# Design review: a minibinder against a DUF6980 protein

A loop tyrosine, together with a neighboring proline and a helix phenylalanine, forms a patch of rings on an acid-rich face of the target, a DUF6980 domain-containing protein from Eubacteriales.

Target sequence, possibly one domain of the protein: MMTFCCEDMKNNINTNCCEHNEKFQCSDSLIYYDLIFDEYGLIVHDGGNSYILIKFCPWCGAELPESKRDKWFEELEQLGYDSPYDKEIPQKYKSDKWYR

Starting minibinder, 91 residues: HNEIEVEVVIEDSGLIRVTVRDDGKTTIKEVFIPPEHPGTPVIFNFKNKKGEEVEVDIRPKGIRIILRRDGKSKYIRVRTLPKRLRVIINR

All structures and binding effects described here come from computation rather than experiment.

At the start, binder Pro41 and Ile43 pair backbone to backbone with the target strand carrying Tyr51 and Leu53. Charged binder residues face the target helix around Arg69 and Asp70, while binder strands 6 and 7 meet the ring patch of Phe73, Pro84 and Tyr85. Each trial modifies the current lead, the best design so far.

## Trial 1: F44L+E55N+Y75T

Binder Phe44 grazes target Ser50, Glu55 forms a salt bridge with target Arg69, and Tyr75 in strand 7 covers the ring patch and target Ser83.

The variant is a far poorer predicted binder than the starting design and cannot be placed reliably on the target. Losing an aromatic ring and a charge pair may contribute, but the effects cannot be separated.

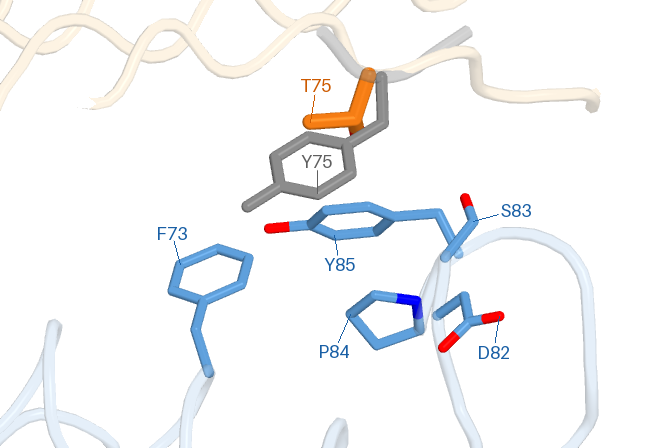
Y75T laid onto the earlier pose near target Phe73, Pro84 and Tyr85, with the old side chain gray, the new one orange and target residues blue. Throughout, dashed lines are the polar contacts of just the one model drawn; the description keeps to bonds found in a majority of the models.

## Trial 2: N45H+R59S+K83R

Binder Asn45 in strand 4 touches target Asn49 and Ser50. Arg59 in strand 5 pairs with target Glu39 and lies against target Arg69, while loop residue Lys83 has no lasting contact.

A far poorer predicted binder results, again without a dependable binding geometry. The missing Arg59 salt bridge is one possible cause.

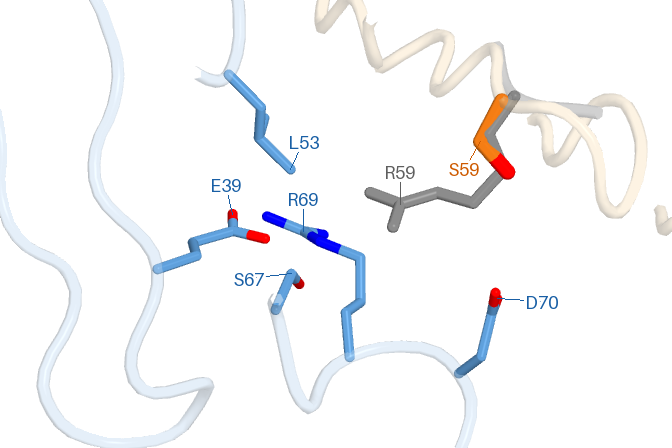
R59S laid onto the earlier pose near target Glu39, Ser67 and Arg69.

## Trial 3: V31W+R64I+R68F

Binder Val31 in strand 3 rests on target Val44 and Ile52. In strand 6, Arg64 meets target Asp70 and Phe73, and Arg68 brushes target Tyr85.

This combination is a poorer predicted binder. Trp31 keeps the same partners and Phe68 settles against target Tyr85, but Ile64 retains only target Phe73. Salt bridges to target Asp70 and Glu74 disappear, which may outweigh the added hydrophobic contact.

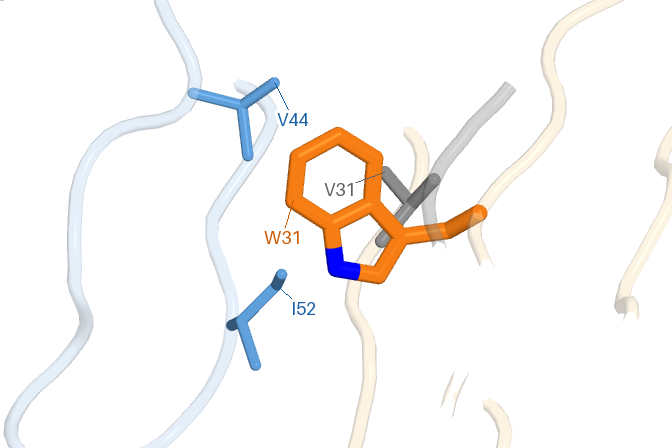
V31W beside target Val44 and Ile52.

## Trial 4: N2D+D12E+Y75F

Binder loop residues Asn2 and Asp12 make no stable target contact, whereas Tyr75 covers the ring patch.

The variant is a better predicted binder and becomes the current lead, carrying all three substitutions forward. Phe75 keeps the tyrosine's partners, and binder Arg77 gains a hydrogen bond to the backbone of target Asp82. A ring without a hydroxyl may suit this largely nonpolar patch, although the loop substitutions, still out of contact, could contribute.

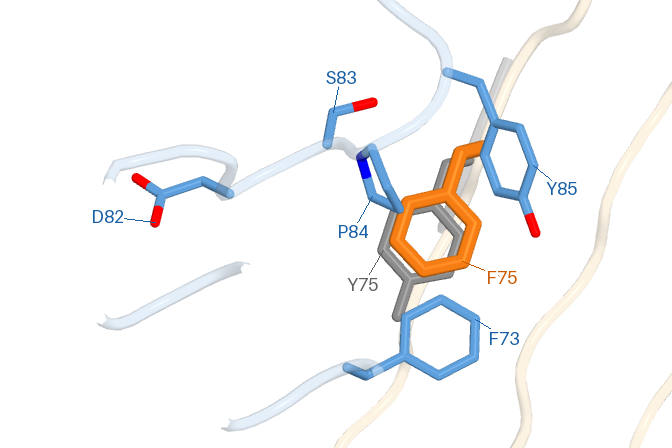
Y75F among target Phe73, Ser83, Pro84 and Tyr85.

## Trial 5: N45H

Binder Asn45 lies against target Asn49, and its backbone hydrogen-bonds to target Ser50.

With histidine, the design is a better predicted binder and becomes the current lead. His45 preserves those contacts and adds a hydrogen bond to the backbone of target Asn49, plausibly securing this loop, while the bond to target Asp82 is lost. The setback in trial 2 therefore probably comes from its other substitutions.

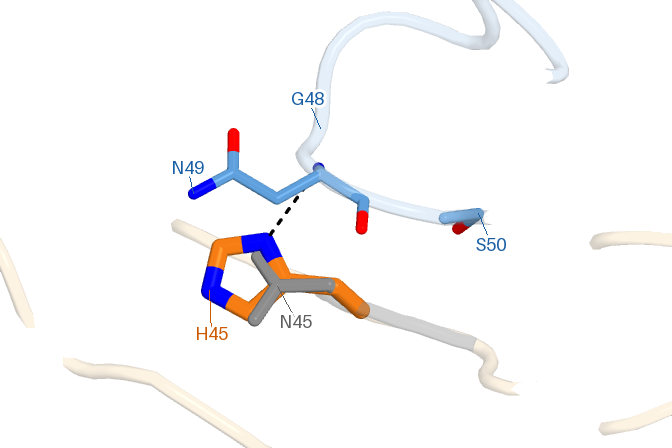
N45H beside target Gly48, Asn49 and Ser50.

## Trial 6: P41R

Binder Pro41, in the loop before strand 4, touches target Leu53 and shares a backbone hydrogen bond with it.

The result is a poorer predicted binder. Arg41 keeps those contacts and pairs with target Asp70, but brings positive charge beside target Arg69. Binder Asp57 and Arg59 lose their salt bridges to target Arg69 and Glu39, respectively, suggesting that the new charge disrupts an existing network.

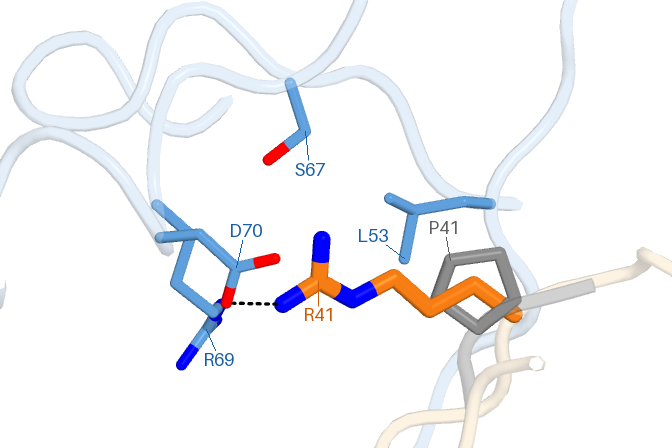
P41R near target Leu53, Arg69 and Asp70.

## Trial 7: S73Q

Binder Ser73 in strand 7 sits against target Tyr85.

Glutamine makes the design a poorer predicted binder. It still touches Tyr85, and the hydrogen bond to target Asp82 returns, so the contacts do not explain the decline.

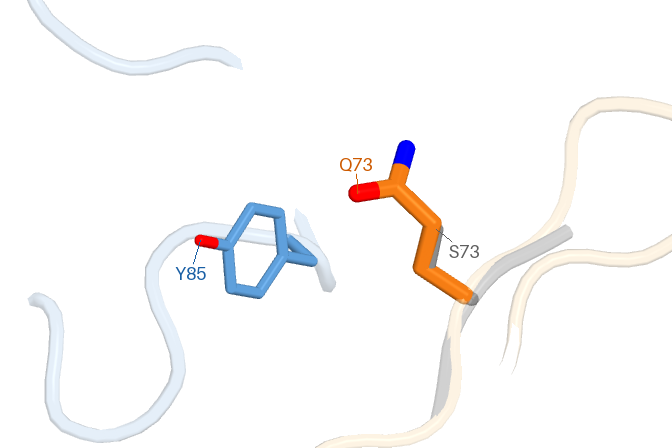
S73Q beside target Tyr85.

## Trial 8: F75L

Binder Phe75 spans target Phe73, Ser83, Pro84 and Tyr85.

This variant is a far poorer predicted binder. Leu75 reaches only target Phe73. In this setting, the smaller side chain probably costs too much contact with the target loop.

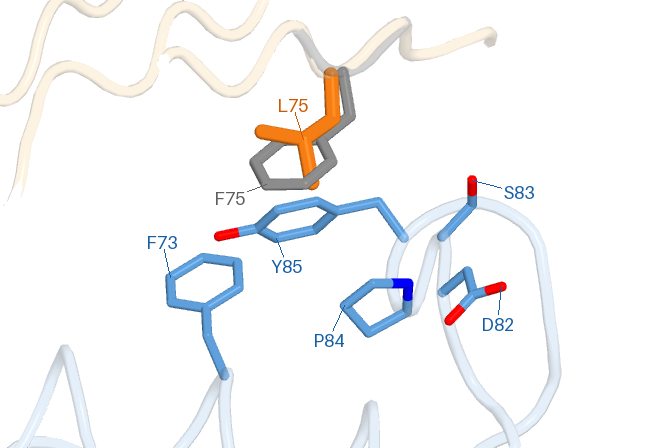
F75L near target Phe73, Pro84 and Tyr85.

## Trial 9: R64Q

Binder Arg64 forms a salt bridge with target Asp70 and leans on target Phe73.

The substitution yields a far poorer predicted binder. Gln64 holds neither partner, the binder shifts, and its residues 59, 61 and 75 also lose contacts. Arginine's combination of reach and charge seems to help position the binder on the helix, consistent with trial 3.

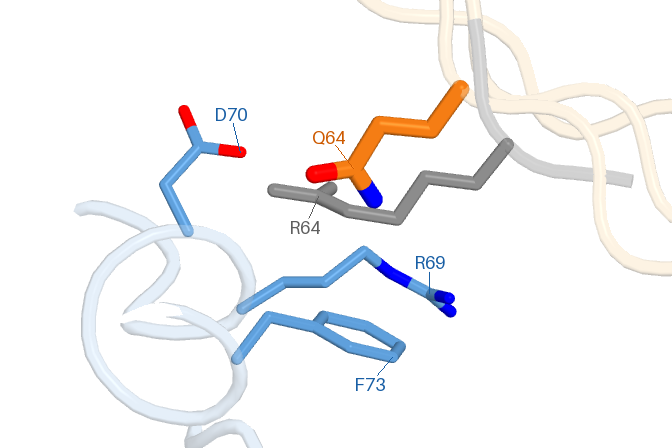
R64Q near target Arg69, Asp70 and Phe73.

## Trial 10: R69P

The binder's own Arg69, in strand 6, has no persistent target contact.

The proline version is a far poorer predicted binder, although it too stays off the target. Contacts offer no explanation, but proline lacks a backbone amide hydrogen and may distort the strand.

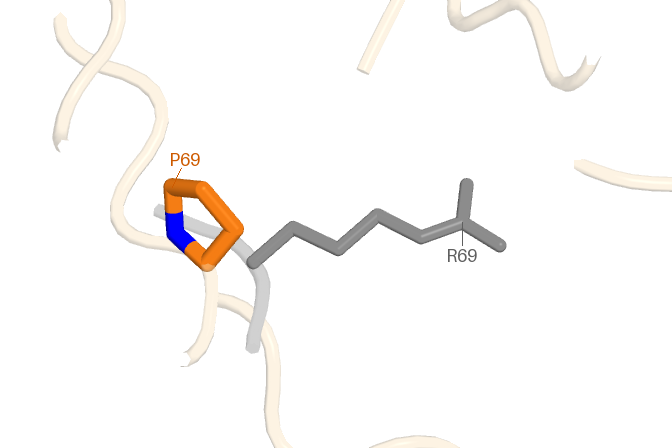
R69P in the binder, with no target residue near enough to draw.

## Trial 11: E36K+P41R+F75Y

Binder loop residue Glu36 has no regular target partner, Pro41 meets target Leu53, and Phe75 covers the ring patch.

Together these give a far poorer predicted binder. Arg41 rearranges the salt bridges as in trial 6, Tyr75 touches only target Phe73 and Pro84, and Lys36 remains unengaged. Reduced patch coverage may compound the charge disruption, though an effect of Lys36 cannot be excluded.

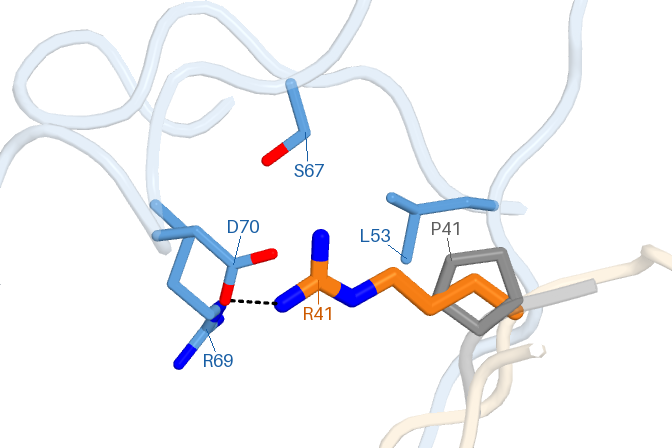
P41R alongside target Leu53, Ser67, Arg69 and Asp70.

## Trial 12: I58V

Binder Ile58 lies between interface residues Asp57 and Arg59 in strand 5 but does not itself engage the target.

Shortening it produces a poorer predicted binder. Val58 also stays out of contact, yet neighboring Arg59 leaves target Glu39, Ser67 and Arg69 for Asp70. Altered packing within the binder may change how the strand presents its side chains.

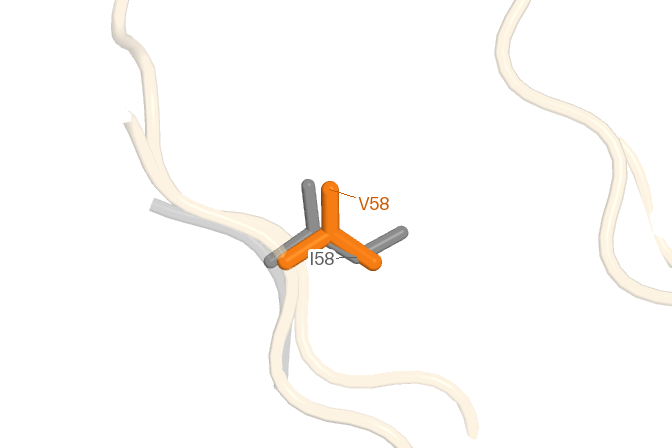
I58V in the binder, with no target residue close enough to show.

## Trial 13: R77H

Binder Arg77 in strand 7 forms a salt bridge with target Glu77.

The variant is a poorer predicted binder. His77 makes no lasting contact, probably because it is shorter and mostly uncharged at neutral pH.

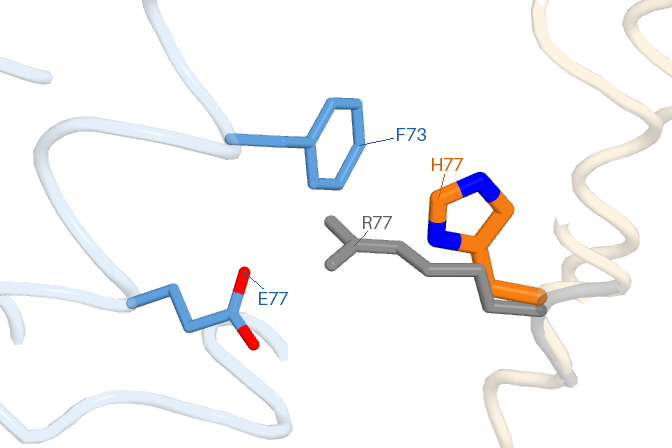
R77H near target Phe73 and Glu77.

## Trial 14: R59S

Binder Arg59 pairs with target Glu39, hydrogen-bonds to target Ser67 and rests against target Arg69 despite their like charges.

Serine leaves a far poorer predicted binder. It only skims target Asp70 and apparently lacks the length and charge to replace arginine. This substitution alone could account for trial 2.

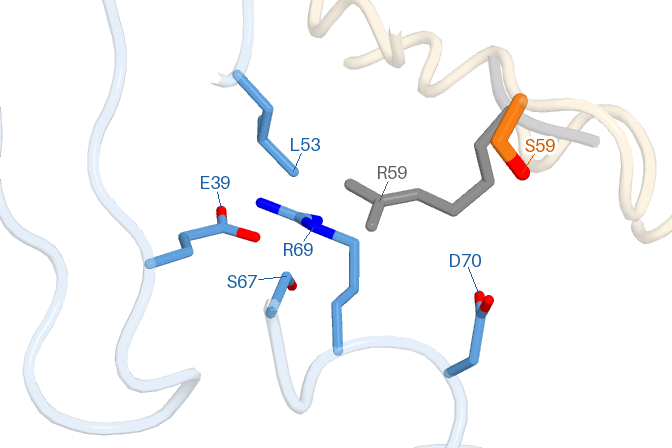
R59S near target Glu39, Ser67, Arg69 and Asp70.

## Trial 15: R59G

Here binder Arg59 loses the entire side chain that reaches target Glu39, Ser67 and Arg69.

This too is a far poorer predicted binder. Gly59 has no stable contact, and the binder moves, losing some packing against target Ile52, Ser83 and Tyr85. Together with the serine result, this suggests that Arg59 is an anchor.

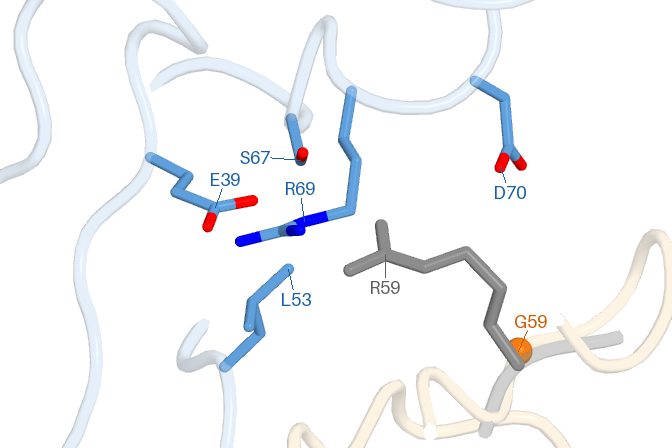
R59G near target Glu39, Ser67 and Arg69.

## Trial 16: F44L+E55I+F75L

Binder Phe44 in strand 4 grazes target Ser50, Glu55 in strand 5 pairs with target Arg69, and Phe75 spans the ring patch.

The variant is a comparable predicted binder, and the current lead stays. Leu44 brushes target Asp46 and Ser50, Ile55 loses the salt bridge, and Leu75 touches only target Phe73. Because F75L alone is so costly, one or both companion substitutions apparently compensate, in a way the contacts do not reveal.

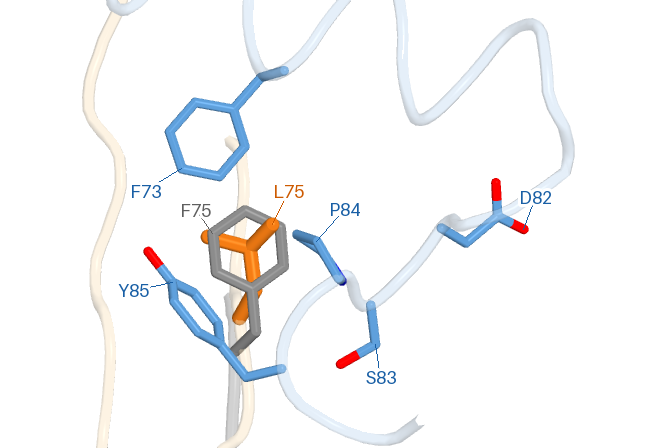
F75L beside target Phe73, Ser83, Pro84 and Tyr85.

## The final design and what the target favors

The best design comes from trial 5 and carries N2D+D12E+N45H+Y75F. It is a far better predicted binder than the start, with a confidently modelled interface.

Final sequence: HDEIEVEVVIEESGLIRVTVRDDGKTTIKEVFIPPEHPGTPVIFHFKNKKGEEVEVDIRPKGIRIILRRDGKSKFIRVRTLPKRLRVIINR

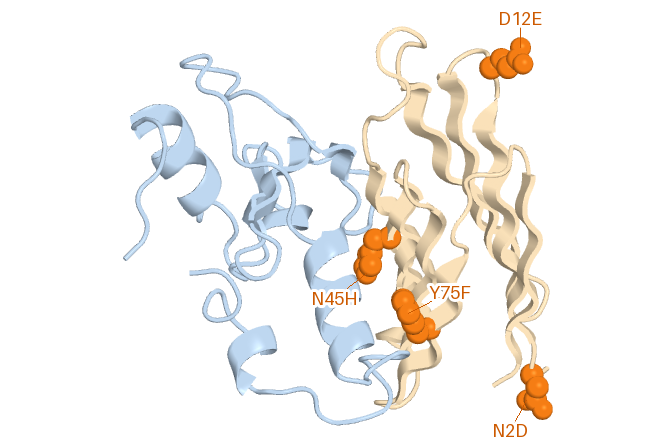
The final complex, with the target pale blue, the binder pale orange and side chains that differ from the start as orange spheres.

The predictions favor a binder that pairs with the target strand through Pro41 and Ile43, with His45 hydrogen-bonding to the adjacent loop. Binder Val31, Ile33 and Val42 cover target Ile52, and Lys29 pairs with target Asp46, although no trial isolates their contributions.

Long, positive side chains are favored at binder positions 59, 64 and 77, facing target Glu39, Asp70 and Glu77, respectively. Phenylalanine at 75 is the best-supported choice for the ring patch, with leucine tolerated only alongside F44L+E55I, and serine is preferred to glutamine at binder position 73.

The predictions disfavor shortening those arginines or adding another at position 41, beside target Arg69. Even away from direct contact, they argue against trimming binder Ile58 or placing proline at binder position 69.